# Shaping a minibinder against a DUF5615 domain-containing protein

The target is a DUF5615 domain-containing protein from Actinomycetota, and the sequence used here may be a single domain of it.

Target sequence: MRLLLDEMLSRSIAEGLRRRGHDAIALTEDPSWVSLGDAEVLDLARTERRALVTNNVADFRALHLQATEPSAAGHFGIIFLSSRRRRRKSDTGPIIKALEEMLATHAQDDALANSEAWL

The site centres on a helical stretch of the target from Val57 to Thr68, which mixes nonpolar side chains with charged ones such as Arg61. The target's Glu69 and Pro70 follow in a loop, Glu116 and Trp118 lie on a nearby strand, and Ser83, Arg86 and Arg87 form a polar flank.

Starting binder, 86 residues: MEKLLKIFKNFLSPDNLKHYVDAFEYEDKQELKKGKKSQIKIIKNMIIKLKKLNKKSKKVKLYIKKAKKYKKITIKKFKKKLKKLN

Here is the predicted structure of the unmutated complex.
Amino acid sequence: MRLLLDEMLSRSIAEGLRRRGHDAIALTEDPSWVSLGDAEVLDLARTERRALVTNNVADFRALHLQATEPSAAGHFGIIFLSSRRRRRKSDTGPIIKALEEMLATHAQDDALANSEAWL
Amino acid sequence: MEKLLKIFKNFLSPDNLKHYVDAFEYEDKQELKKGKKSQIKIIKNMIIKLKKLNKKSKKVKLYIKKAKKYKKITIKKFKKKLKKLN
Repeated sequence: MRLLLDEMLSRSIAEGLRRRGHDAIALTEDPSWVSLGDAEVLDLARTERRALVTNNVADFRALHLQATEPSAAGHFGIIFLSSRRRRRKSDTGPIIKALEEMLATHAQDDALANSEAWL
Repeated sequence: MEKLLKIFKNFLSPDNLKHYVDAFEYEDKQELKKGKKSQIKIIKNMIIKLKKLNKKSKKVKLYIKKAKKYKKITIKKFKKKLKKLN
């Protein structure tokens, strides 16, 4: 499973996952992805065949339901981080470990297709 | 139709409600209000879509009842969290 981290998450999370052999990238790492709205971010994740990792539960949960309507394009998964994890913003280690554990049980790119996951 | 009902079934699970509410554990008052409002809006839209499918279906009526209960529980849980912040 390949990951896209939204702009509110530190790029060091994606860097740490890559050091552990995972395919992960943060929105903040590509200049062409600056100033994308939430719907555009989810669509980017879909076209890149990546599961989206975000702490913006309220907005992306609504977009999840829109993207999974019968005529909609779908997505490759949305992984929600709880505010408990976010409160340790200077400590990315626990987030990297939690994502790595999820990746270990979800090897295929489509393992979380059209689904929500919670960390 | 079957695909849509499966999505609603997963959304309305007790585990999913717990995850959503827990995701706001350390948020401020403003974020809690946003999370409550967003969830209530989603549930209201689900009920509208279910009514358009088939009001007379026993399965659809069951999902409408579950969605209404889910909404009430959501309001109660968020009210508790907002009260603790005051």

Each round mutates the template, meaning the best design so far. All structures and effects described here come from a model's prediction of the interface, and none is measured.

## Helix 1 and the edges of the site

In round 1, the Leu4→Gln variant makes a predicted interaction far stronger than that of the starting design. Leu4, in binder helix 1, has no steady partner, whereas Gln4 rests against the target's Pro70. Nearby, binder Phe8 gains contact with target Leu65, and binder Phe11 gains a backbone hydrogen bond to target Arg61. Binder Asn16 moves its hydrogen bond from that arginine to target Trp118, while some contact with target Ser83 and Ala58 is lost. A polar side chain may suit this edge better and let the helix settle. The variant becomes the template.

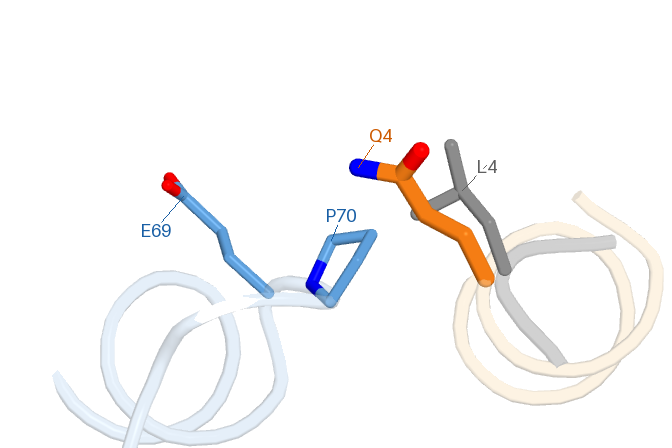
Leu4→Gln near target Glu69 and Pro70, with the old side chain in gray, the new one in orange and target residues in blue. Each close-up shows one of several predicted models, with close polar atoms joined by dashes; the text counts only contacts that most of the models share.

If Glu25→Met and Lys49→His are introduced in round 2, binding is expected to stay about the same. In the binder's loop, Met25 makes a backbone hydrogen bond to target Ser83, which Glu25 only grazes. In helix 3, His49 gives up the lysine's salt bridge to target Glu69. Either both changes matter little or they offset each other, and neither is kept.

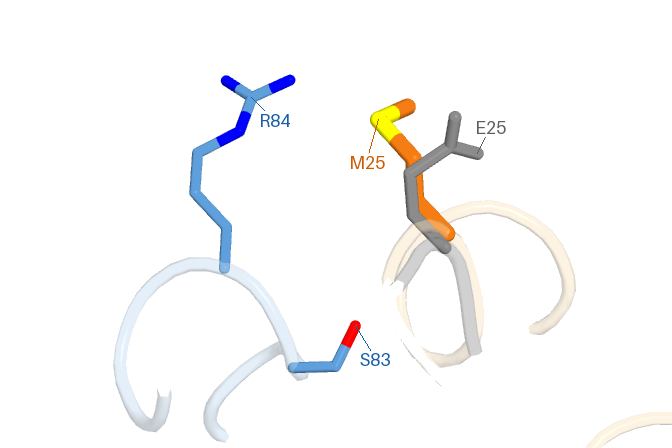
Glu25→Met beside target Ser83 and Arg84.

## Helices 2 and 3 over the target's central helix

With Asn16→Gln and Lys34→Asn in place in round 3, predicted engagement is far worse than the template's. Asn16, in binder helix 2, hydrogen-bonds to target Trp118, while Lys34 in helix 3 only brushes target Asp59. The variant cannot be placed reliably on the target, so its contacts are unknown. The longer glutamine may fit poorly, but the two mutations cannot be judged separately.

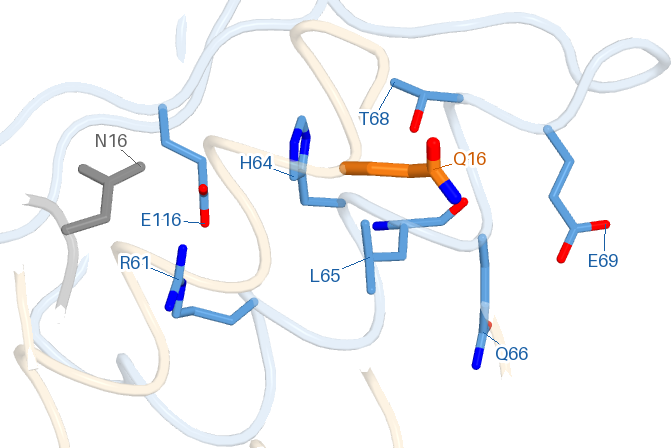
Asn16→Gln laid onto the template's pose, with target residues including Arg61, His64 and Glu116.

In round 4, the Tyr20→Ile and Met46→Tyr variant loses a great deal of predicted strength. The template's Tyr20 reaches from helix 2 across target Val57, Arg61 and Trp118, and its Met46 leans from helix 3 on target Leu65. No dependable arrangement emerges for the variant. Isoleucine probably cannot cover what the ring covers, and tyrosine may be too bulky at 46; either could account for the loss.

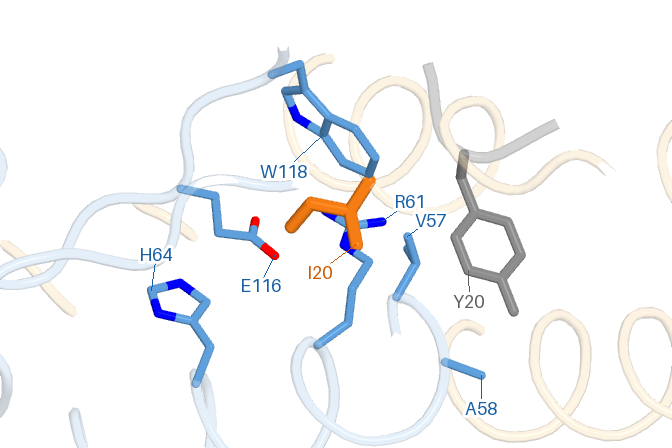
Tyr20→Ile laid onto the template's pose, with target residues including Val57, Arg61 and Trp118.

Round 5 introduces Asn45→Thr, and binding is predicted to weaken sharply. Neither side chain at this helix 3 position has a steady contact with the target, so the contacts do not explain the result. Threonine branches close to the backbone and is generally a poor helix former, which makes an indirect effect on the binder's shape possible.

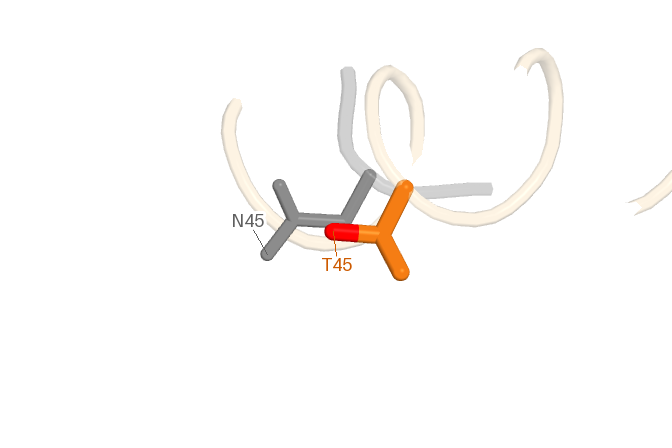
Asn45→Thr, with no target residue near enough to be drawn.

## The binder's face around target Leu65 and Arg61

With Met46→Phe alone in round 6, the modelled engagement is far worse than the template's. Methionine lies against target Leu65, while the phenylalanine variant has no trustworthy placement. Both aromatic replacements at this position accompany large losses, which suggests that the space takes a slim, flexible chain more readily than a rigid ring.

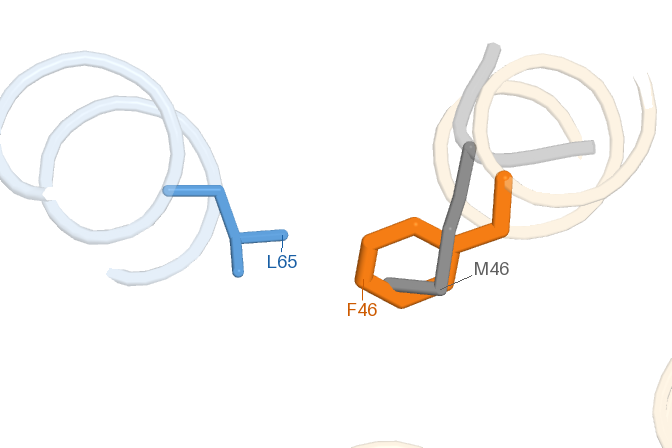
Met46→Phe next to target Leu65.

The Phe8→Ser variant of round 7 falls far below the template in computed strength. Phe8 meets the same target Leu65 from helix 1, and without it the binder's position becomes uncertain. A small polar serine presumably leaves that leucine poorly covered, and may also loosen the binder's own packing.

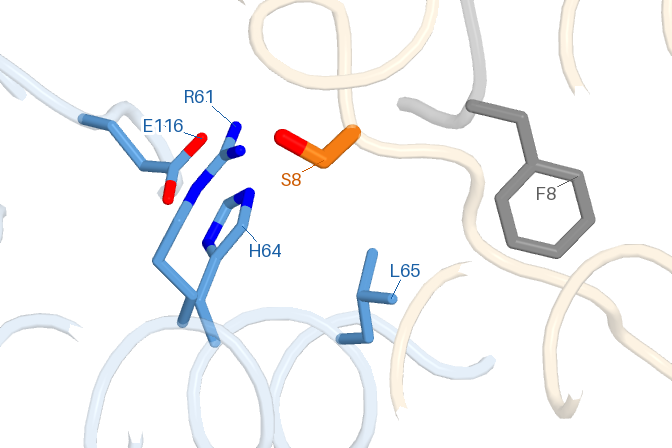
Phe8→Ser laid onto the template's pose, with target Arg61, His64, Leu65 and Glu116.

If Tyr20→Leu and Glu25→Asp are introduced in round 8, binding is expected to weaken. Binder Leu20 still touches target Arg61 but no longer reaches Val57 or Trp118, although binder Ala23 picks up both. In the loop, Asp25 forms a salt bridge to target Arg87, while the bridge from binder Glu27 to target Arg86 disappears. The reduced reach at 20 fits round 4, though the loop's exchange of partners may also contribute.

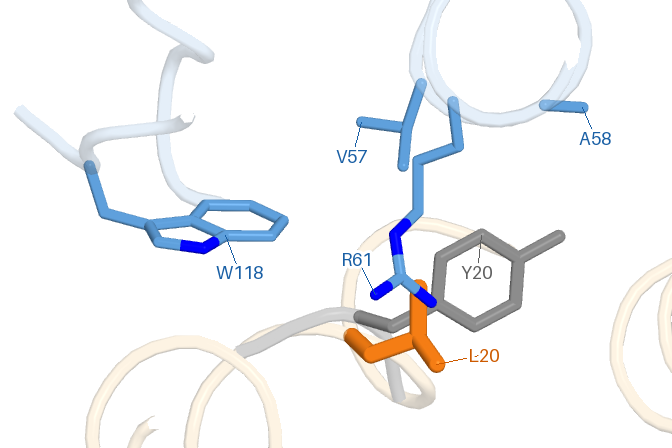
Tyr20→Leu among target Val57, Ala58, Arg61 and Trp118.

With Ile7→Thr and Ser38→Tyr in round 9, the target is predicted to be engaged far less well. The template's Ile7 sits against target Thr68, and its Ser38, in helix 3, hydrogen-bonds to the backbone of target Ala58. The model finds no convincing fit for the variant. Threonine offers less nonpolar surface, and tyrosine may crowd a close approach between helices, but their shares are unresolved.

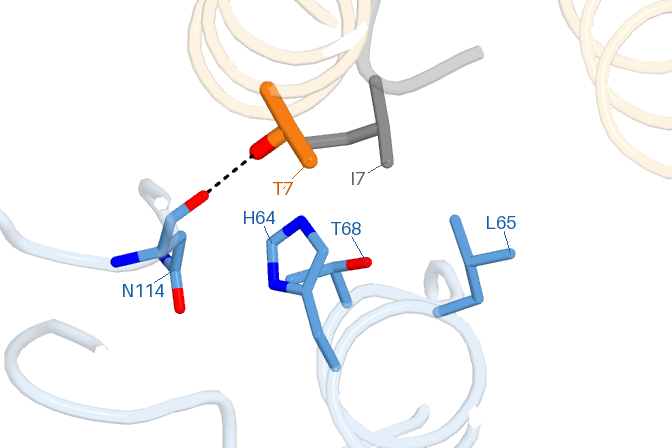
Ile7→Thr near target His64, Leu65, Thr68 and Asn114.

In round 10, the Gln4→Arg variant loses much of the template's predicted strength. Arg4 trades the contact with target Pro70 for hydrogen bonds to the target's Thr68 side chain and the backbone of Leu65 and Thr68, and it also lies along Glu69. These contacts look favorable and do not explain the loss. One possibility is that accommodating the long, charged chain disturbs the seating of helix 1.

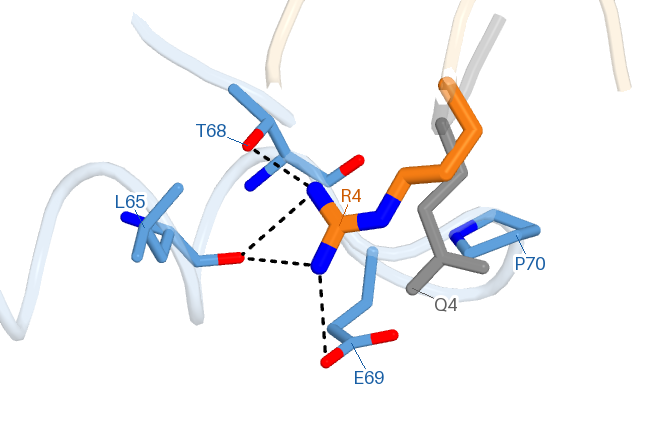
Gln4→Arg with target Leu65, Thr68, Glu69 and Pro70.

## Aromatic contacts and the loop after helix 2

Round 11 brings in Tyr26→Trp and Ser38→Trp, and modelled binding weakens greatly. In the template, loop residue Tyr26 lies against target Arg87 and Ser38 bonds to the backbone of target Ala58. The variant's placement is too uncertain to read. As in round 9, a large ring replaces the small serine, so crowding at 38 is a reasonable suspicion, though neither round isolates it.

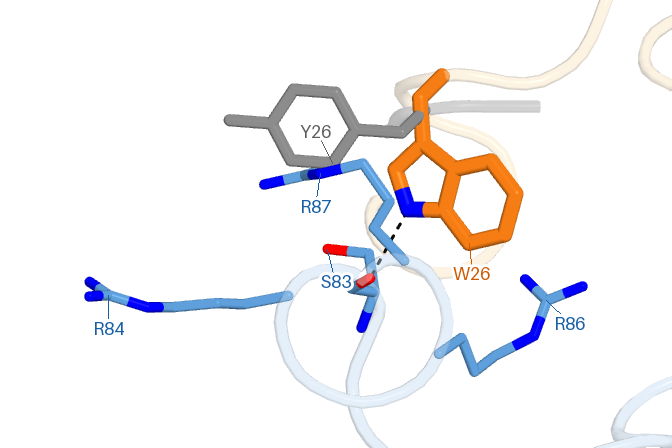
Tyr26→Trp beside target Ser83, Arg84, Arg86 and Arg87.

With His19→Thr and Glu25→Lys in round 12, computed engagement is far poorer than the template's. Binder His19 rests on target Trp118, and binder Glu25 skims target Ser83; the variant yields no reliable complex. Threonine may lose the contact between rings, and lysine brings positive charge toward an arginine-rich flank. Either could be costly.

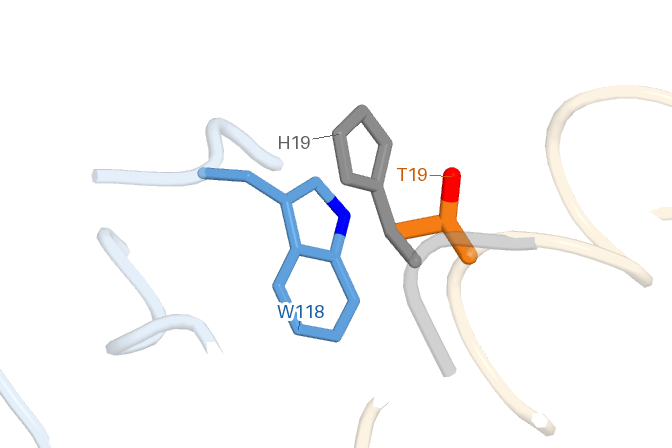
His19→Thr next to target Trp118.

The Phe11→Leu and Lys49→His variant of round 13 loses predicted strength against the template. In helix 1, Leu11 still touches target Arg61 and Leu65 but lacks the backbone hydrogen bond to Arg61, and binder His49 again forfeits the bridge to target Glu69. Among other shifts, binder Gln4 leaves target Pro70 and binder Met46 leaves target Leu65. Since Lys49→His is tolerated in round 2, the change at 11 is the likelier cause, although that earlier test is also paired.

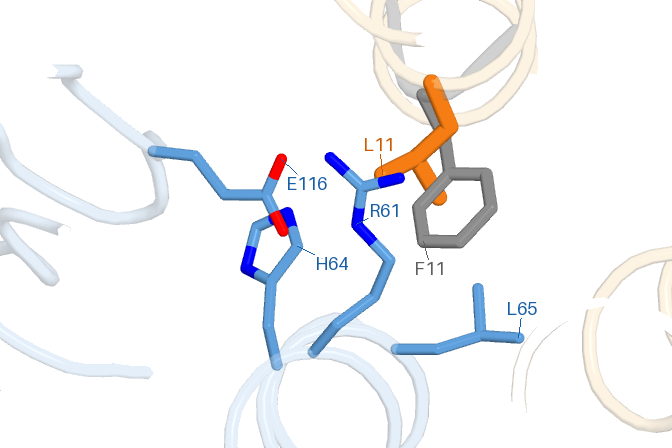
Phe11→Leu among target Arg61, His64, Leu65 and Glu116.

If Phe11→Trp and Glu25→Asp are introduced in round 14, binding is expected to weaken greatly. Binder Trp11 keeps target Leu65 but exchanges Arg61 for packing and a hydrogen bond with His64. Binder Asp25 again pairs with target Arg87 as binder Glu27 loses target Arg86. Phenylalanine may be the best-fitting size at 11, with the caution that both replacements come with a second mutation.

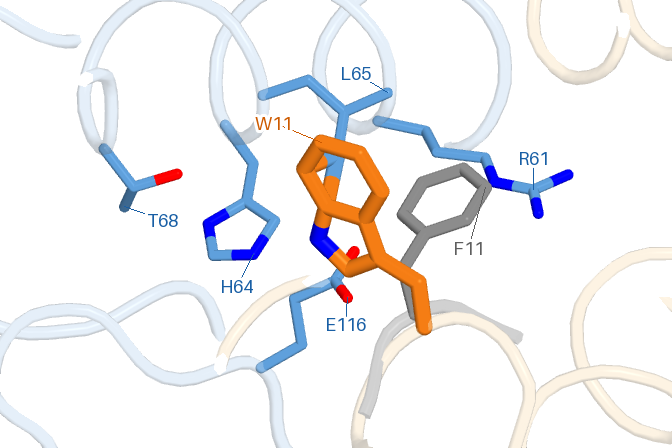
Phe11→Trp with target residues including Arg61, His64 and Leu65.

With Asn16→Ala and Tyr26→Asp in round 15, the target is predicted to be engaged better than by the template. Binder Ala16 gives up the hydrogen bond to target Trp118 and only brushes that residue and Arg61. Binder Asp26 stays against target Arg87 and adds a salt bridge to it, while binder Ala23 and Phe24 gain contact with target Val57. Charge pairing and a small, helix-favoring alanine could each help. Both mutations pass into the new template.

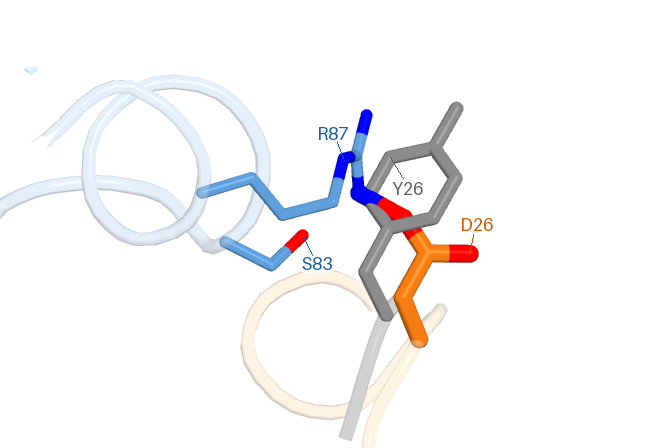
Tyr26→Asp beside target Ser83 and Arg87.

In round 16, the Ala16→Val and Glu25→Asp variant makes a far weaker predicted interaction than this new template. Binder Val16 touches the target as lightly as alanine does, and Asp25 bridges to target Arg87. Elsewhere, binder Phe8 leaves target Leu65, binder Phe11 loses its hydrogen bond to target Arg61, and binder Tyr20 leaves target Ala58. The branched valine may displace the helices, but Asp25 accompanies a loss every time it appears and could also be responsible.

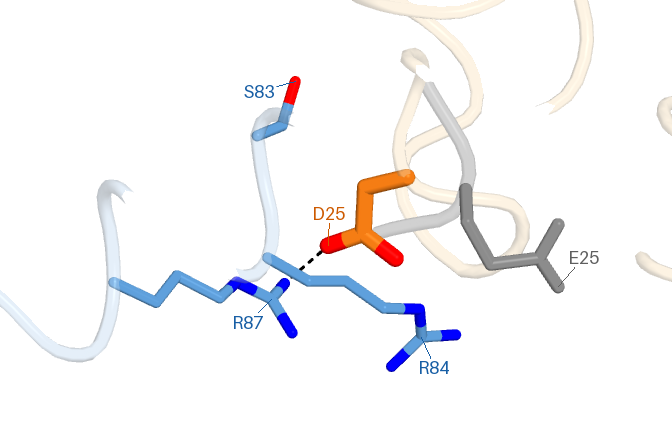
Glu25→Asp beside target Ser83, Arg84 and Arg87.

## The interface as a whole

The best design is that of round 15, carrying Leu4→Gln, Asn16→Ala and Tyr26→Asp. Its interface is confidently modelled, and its predicted binding is far better than the starting design's.

Final sequence: MEKQLKIFKNFLSPDALKHYVDAFEDEDKQELKKGKKSQIKIIKNMIIKLKKLNKKSKKVKLYIKKAKKYKKITIKKFKKKLKKLN

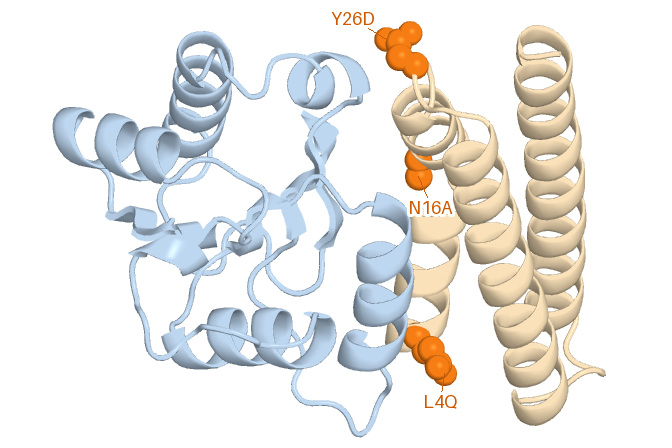
The whole final complex, with the target in pale blue, the binder in pale orange and side chains that differ from the start as orange spheres.

The predictions favor closely fitted nonpolar cover for the target's central helix. Binder Phe8, Phe11 and a flexible Met46 surround target Leu65, binder Ile7 meets target His64 and Thr68, and binder Ile42 meets target Arg61 and Ala62. A broad ring at binder position 20 spans target Val57, Arg61 and Trp118, with binder His19 also on that tryptophan. Around this core, the favored binder has a neutral glutamine at 4, small residues at 16 and 38, and acidic residues at 26 and 27 facing target Arg87 and Arg86.

On the evidence of single mutations, the predictions disfavor arginine at binder position 4, serine at 8, threonine at 45 and phenylalanine at 46. Paired mutations argue more tentatively against resizing Phe11, removing the rings at 19 or 20, enlarging 16 or 38, and placing aspartate or lysine at 25. A new hydrogen bond or salt bridge is no guarantee of better predicted binding, especially when existing contacts are lost along with it.